# Mutating an antibody Fv against an AlpA family regulator

The target is an AlpA family transcriptional regulator from Pseudomonadota: MQSQPVTLIRRVELQRRVGLSKSAIYDRLDPKSTRHDPSFPRPVSLGGGRAVGFLEHEVDAYIAALVEASRAAA

The starting Fv, numbered sequentially along each chain, is: VH: QVQLQQSGPGLVKPSGTLSLTCAVSGASISSLLIWSWVRQSPGRGLEWIGGINHEGNAVYSPSLKSRVTMSVDQPKNQFSLHLTSVTAADTAVYYCARLGPFSSYWGQGTLVTVSS VL: DIQLTQSPSSLSVSVGDRVTITCRASQAISKYLAWYQQKPGKAPKLLLYAASYLQSGVPSRFSGSGSGTDFTLTISSLQPEDFATYYCQHTLGRGFFGGGTKVEIK

Every structure, gain, loss and unchanged result described here is computed rather than measured.

## The VH loops and their VL neighbours

The first mutant has serine in place of VH Leu33, which rests against target Tyr62, Ala65 and Leu66, and aspartate in place of VL Tyr32, which covers target Ala61 and Ala64. The pair is predicted to be strongly deleterious, so the starting design remains the parent, meaning the best design so far. No reliable complex emerges. Small polar side chains probably suit this nonpolar helix face poorly.

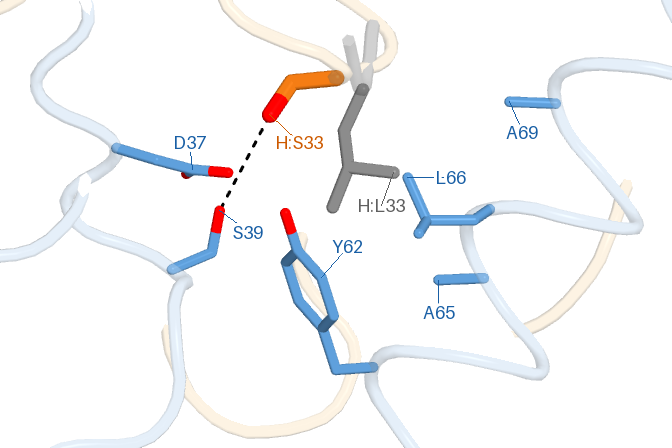
Serine in place of VH Leu33 is shown near target Tyr62, Ala65 and Leu66, with the old side chain gray, the new one orange and the target blue. Each close-up shows one of several predicted models, with close polar atoms joined by dashes; a bond that most other predictions lack is treated as absent in the text.

Next come threonine in place of VH Gly26, whose backbone hydrogen-bonds to target His36, and valine in place of VL Tyr53, which lies against target Gln4 and His57. This mutant is inferior by the score and is dropped. Its placement is uncertain, but valine may lack the ring's reach, or threonine may strain the loop.

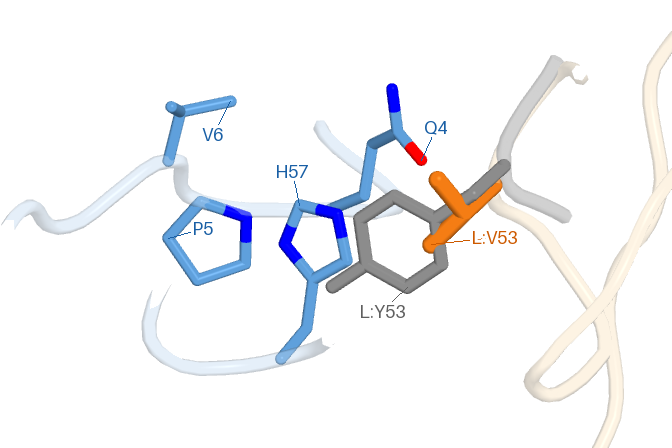
Valine in place of VL Tyr53, near target Gln4 and His57.

Another mutant puts tyrosine in place of VH Leu33 and isoleucine in place of VH Pro101. The leucine meets target Tyr62, Ala65 and Leu66, and the proline meets target Ala61 and Ala65. By the score, the result is far inferior to the parent. There is no trustworthy model of the contacts, though larger side chains could crowd the helix.

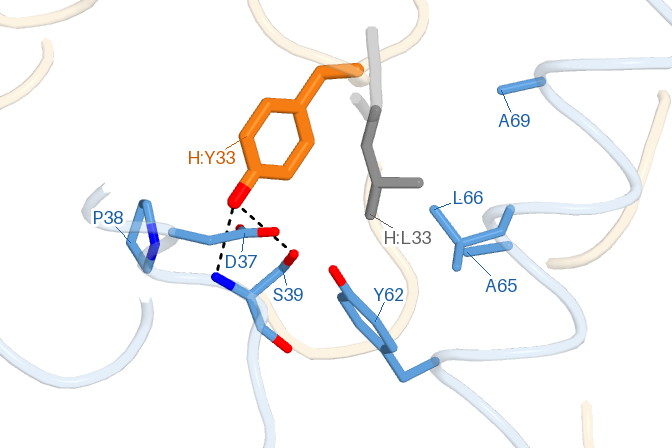
Tyrosine in place of VH Leu33, near target Tyr62, Ala65 and Leu66.

VH Ser31 touches target Asp37, while VH Phe102 nestles among target Ser39, Phe40, Pro41, Glu58 and Tyr62. Arginine in place of Ser31 with glycine in place of Phe102 is predicted to be highly deleterious. The Fv cannot be placed with confidence. Losing the ring that spans the target's loop and helix is a plausible cause, although arginine may contribute.

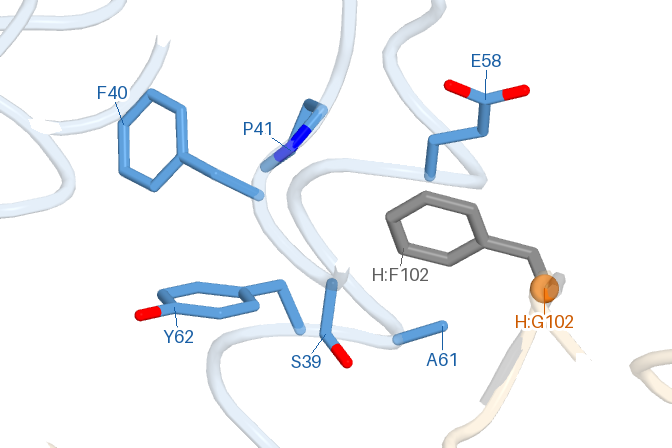
Glycine in place of VH Phe102, laid onto the parent's pose near target Phe40, Pro41 and Tyr62.

Alanine in place of VH Ser31, beside target Asp37, is then paired with aspartate in place of VL Ser52, which hydrogen-bonds to target Gln4. The predicted effect is neutral, and the parent stays. Alanine still touches Asp37 and aspartate still bonds to Gln4, which may be why little changes.

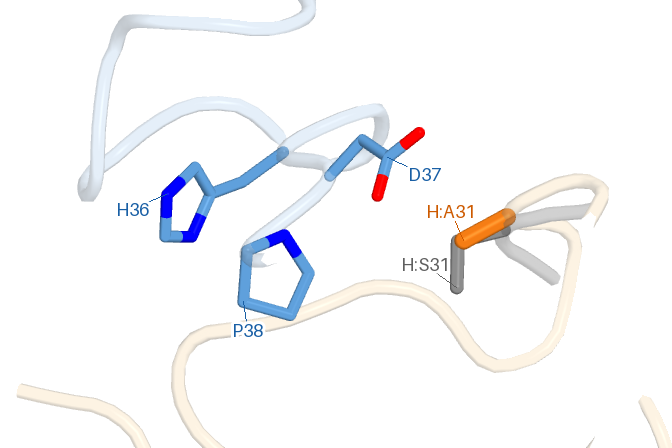
Alanine in place of VH Ser31, near target His36, Asp37 and Pro38.

## CDR-L3 and CDR-H1 along the helix and loop

The next mutation is leucine in place of VL Thr91, which has no consistent contact with the target. It is predicted to be beneficial and joins the parent. Leucine reaches target Ala64 and Glu68, while VL Leu92 gives up those contacts. The longer nonpolar side chain presumably covers this stretch of helix better from position 91.

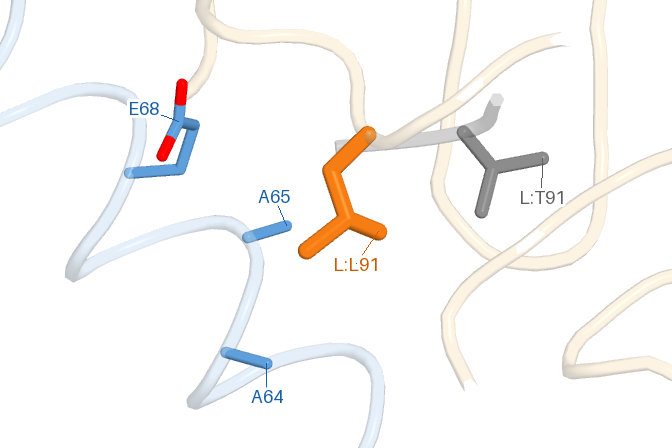
Leucine in place of VL Thr91, near target Ala64, Ala65 and Glu68.

On that background come histidine in place of VH Ser28 and phenylalanine in place of VH Ile34. The serine lies along target Thr34 and Arg35 and hydrogen-bonds to the target backbone at Thr34 and His36, while the isoleucine only grazes target Ala69. Superior by the score, this mutant becomes the parent.

Histidine contacts target Ser33 and Thr34, bonding to the Ser33 backbone, and phenylalanine covers target Ala69 and Ala72. VH Ser30 now engages target Arg35 and His36, although VH Ser31, VH Leu32 and VL Leu91 lose contacts. The gain could come from a ring lying over exposed alanines, from the resettled loop, or from both.

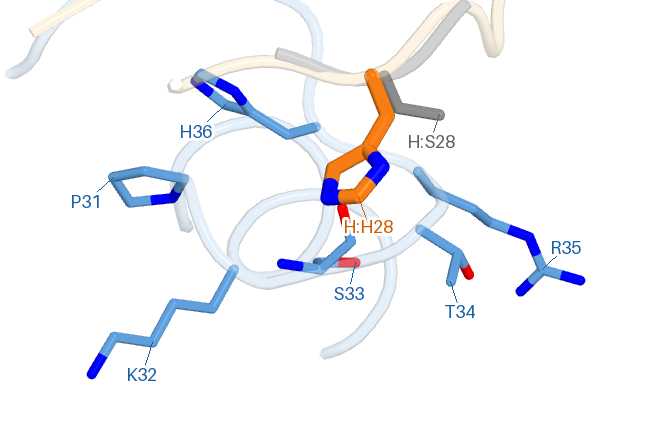
Histidine in place of VH Ser28, near target Ser33, Thr34, Arg35 and His36.

In this parent, VH Trp35 leans on target Pro38, and VL Leu92 contacts target Ala64, Ala65 and Glu68. Leucine in place of Trp35 with glycine in place of Leu92 is predicted to be severely deleterious, and neither is kept. No dependable pose results. Both mutations remove nonpolar bulk and might also loosen their loops.

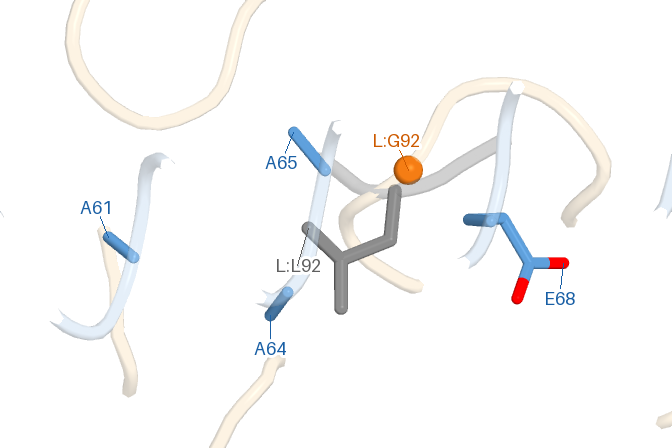
Glycine in place of VL Leu92, near target Ala64, Ala65 and Glu68.

## CDR-L2 and the target's N-terminal segment

Here leucine in place of VH Pro101 accompanies histidine in place of VL Tyr53. The proline sits on target Ala61 and Ala65, and the tyrosine bonds to target Gln4 and touches His57. The mutant is far inferior by the score, with no convincing bound arrangement. Both mutants lacking Pro101 fare badly, suggesting that its compact, rigid ring matters, but neither changes it alone.

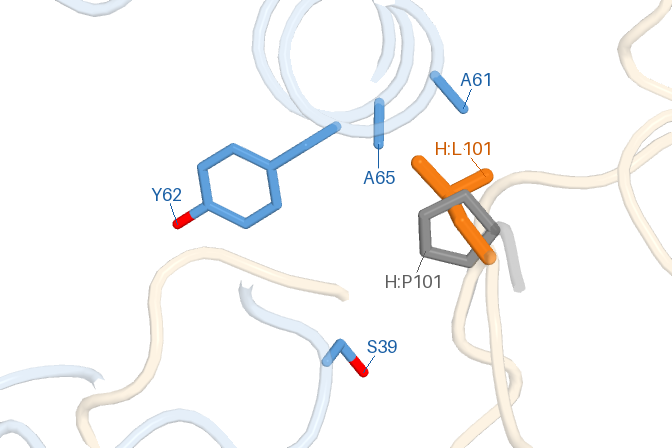
Leucine in place of VH Pro101, near target Ala61, Tyr62 and Ala65.

Tryptophan in place of that same VL Tyr53 is next combined with serine in place of VH Ala27, which touches target Pro38. The combination is predicted to be beneficial, and both mutations are carried forward. Tryptophan spreads across target Gln4, Val6 and His57. Serine keeps the Pro38 contact and hydrogen-bonds to target His36, while VH Gly26 loses its bond there and VH Phe34 slips off target Ala72. The broader ring and the new hydroxyl are both plausible contributors.

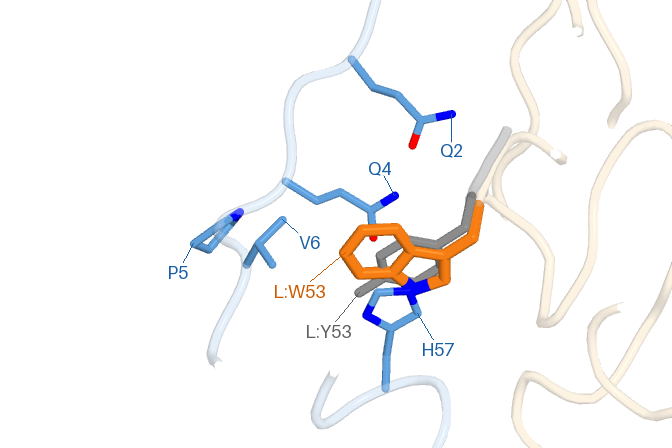
Tryptophan in place of VL Tyr53, near target Gln4, Val6 and His57.

## The target's C-terminal helix

VH Asn57 only brushes target Ala73, and VL Leu92 now only skims target Ala65 and Glu68. Arginine in place of Asn57 with serine in place of Leu92 is predicted to be neutral, leaving the parent unchanged. Arginine meets Ala73, serine meets Glu68, and VH Phe34 regains target Ala72. VH Ser30 and Ser31 lose hydrogen bonds to the target loop, perhaps offsetting those gains.

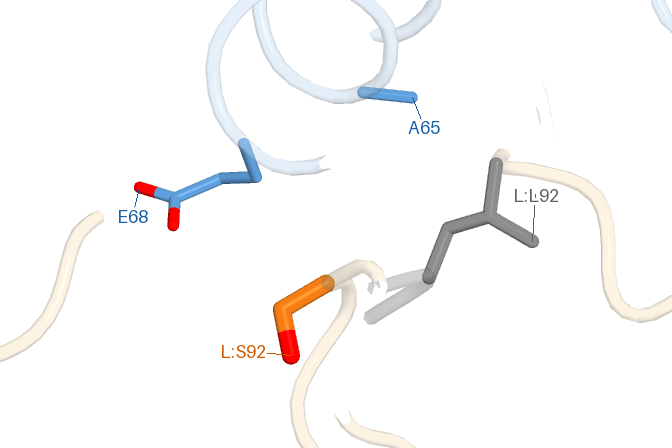
Serine in place of VL Leu92 in the double mutant, near target Ala65 and Glu68.

Serine in place of the lightly engaged VL Leu92 is then tested alone. By the score it is level with the parent and is not adopted. Serine again touches target Glu68, so this parent apparently has little need for leucine's bulk there.

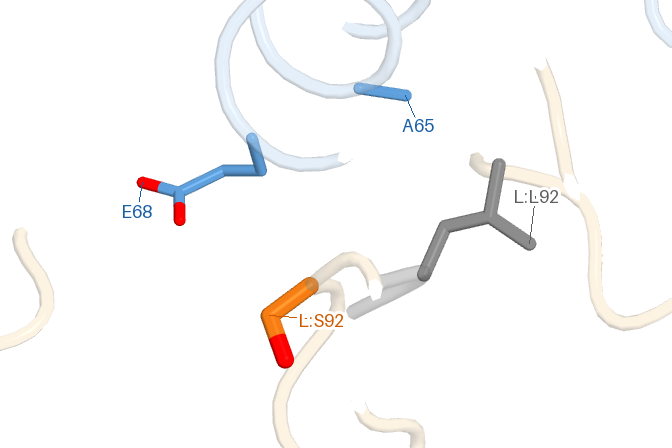
Serine in place of VL Leu92 alone, near target Ala65 and Glu68.

## Around target His36, Asp37 and Pro38

Glycine in place of VH Tyr105 removes a ring that rests on target Pro38. The mutation is predicted to be deleterious and is discarded. Glycine makes no lasting contact, and VH Ser30 shifts a hydrogen bond from the backbone of target Arg35 to that of Thr34. Aromatic rings pair well with proline, so the lost packing is the likely cost.

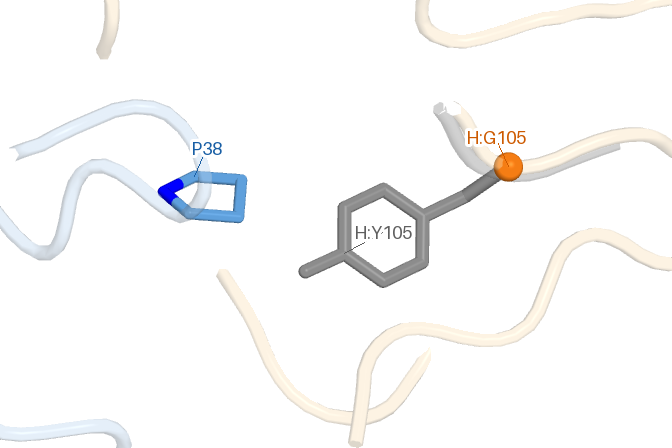
Glycine in place of VH Tyr105, near target Pro38.

The following mutant has asparagine in place of VH Gly26, now at the fringe of target Pro31 and His36, and arginine in place of VH Asn57, at the fringe of target Ala73. The prediction is neutral, so the parent stands. The new asparagine stays marginal, arginine contacts Ala73, VH His28 reaches target Lys32, and VH Phe34 adds target Ala72 and Ala73. Why these extra contacts bring no gain is unclear.

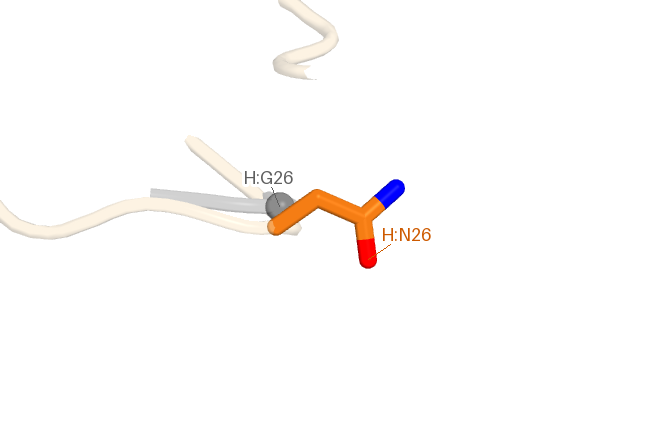
Asparagine in place of VH Gly26, with no target residue close enough to draw.

VH Arg98 forms a salt bridge with target Asp37 and a hydrogen bond with Ser39, on either side of the target proline covered by VH Tyr105. With aspartate in place of Arg98 and histidine in place of Tyr105, the mutant is far inferior by the score. Aspartate scarcely reaches target Pro38 and Ser39, and histidine holds no stable contact, though VL Leu91 picks up target Ala64 and Ala65. Reversing the charge near Asp37 probably hurts, but its share cannot be separated from the loss of tyrosine.

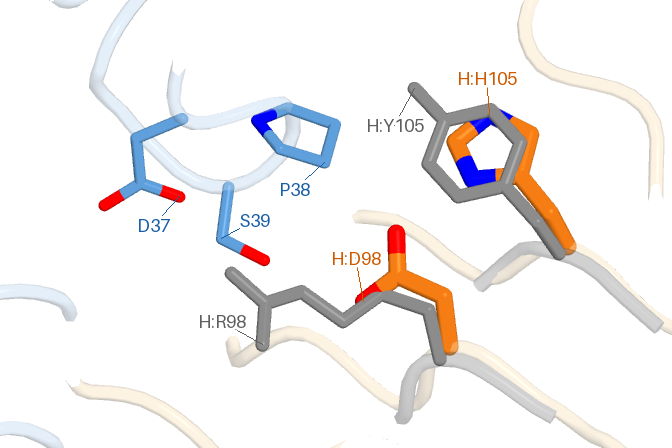
Aspartate in place of VH Arg98 and histidine in place of VH Tyr105, near target Asp37, Pro38 and Ser39.

## The rim near target Glu68 and Ala73

Arginine in place of VH Asn57, which grazes target Ala73, returns alongside serine in place of VL Gly95, which has no regular target partner. This mutant is predicted to be neutral and is not kept. Neither new side chain engages appreciably, although VH Phe34 gains target Ala72 and Ala73. Every mutant carrying VH Arg57 is neutral, suggesting a tolerant edge position.

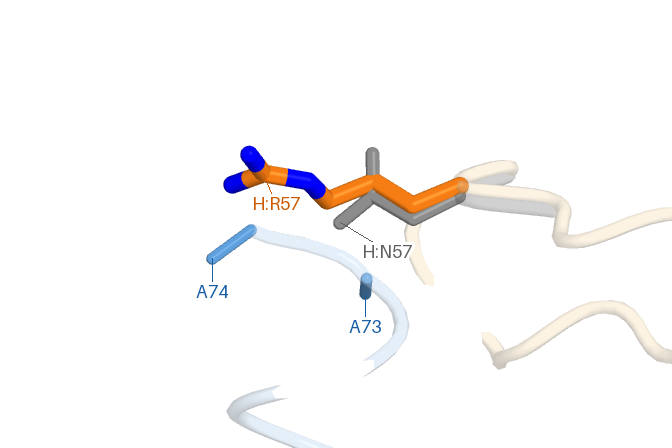
Arginine in place of VH Asn57, near target Ala73 and Ala74.

Lysine in place of VL Arg94 alters a residue that forms a salt bridge with target Glu68. It is neither superior nor inferior by the score, and arginine stays. The bridge disappears, as does a backbone hydrogen bond from VL Ser52 to target Gln4, while VH Phe34 regains target Ala72. The bridge may be worth little, as is common for charge pairs exposed to water.

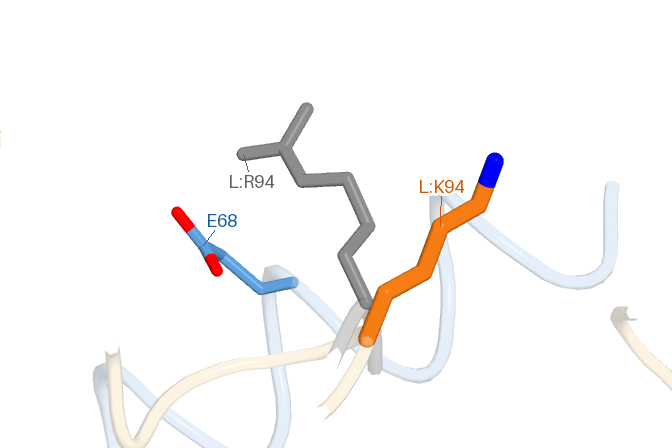
Lysine in place of VL Arg94, near target Glu68.

## What the target wants from a binder

The best design, far superior to the start by the score, carries VH Ser27, His28 and Phe34 with VL Trp53 and Leu91: VH: QVQLQQSGPGLVKPSGTLSLTCAVSGSHISSLLFWSWVRQSPGRGLEWIGGINHEGNAVYSPSLKSRVTMSVDQPKNQFSLHLTSVTAADTAVYYCARLGPFSSYWGQGTLVTVSS VL: DIQLTQSPSSLSVSVGDRVTITCRASQAISKYLAWYQQKPGKAPKLLLYAASWLQSGVPSRFSGSGSGTDFTLTISSLQPEDFATYYCQHLLGRGFFGGGTKVEIK

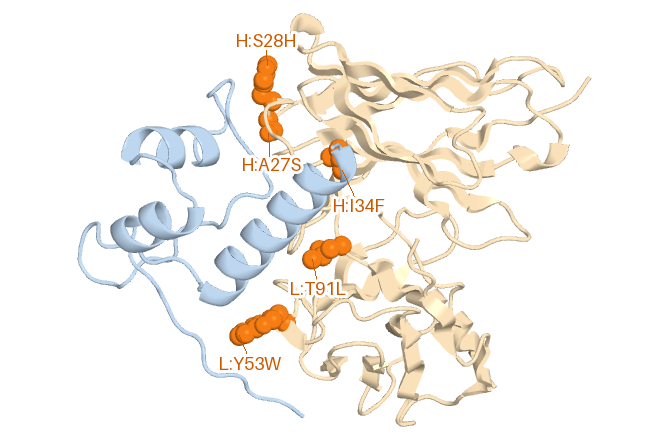
The whole final complex, with the target pale blue, the binder pale orange and the side chains that differ from the start as orange spheres.

The predictions favor nonpolar cover along the target's alanine-rich helix, supplied by VH Leu33, Phe34 and Pro101 and VL Tyr32. VL Leu91 is the only beneficial mutation tested alone, although its direct contacts do not persist in the final model. Beside target Gln4, Val6 and His57, a broad aromatic ring at VL position 53 appears preferable.

At the target loop, the favored arrangement has the positive charge of VH Arg98 facing target Asp37, and aromatic rings at VH positions 35, 102 and 105 around target Pro38 to Pro41. Small polar residues at VH positions 27, 30 and 31 supply hydrogen bonds. Much of this evidence comes from paired mutations, so individual roles remain inferences.

The predictions argue against stripping those rings, reversing the charge at VH Arg98, or replacing VH Leu33 and Pro101 with polar or bulkier residues. The mutations tolerated at the rim, such as VH Arg57 and VL Asp52, Ser92 and Lys94, offer no predicted gain in binding.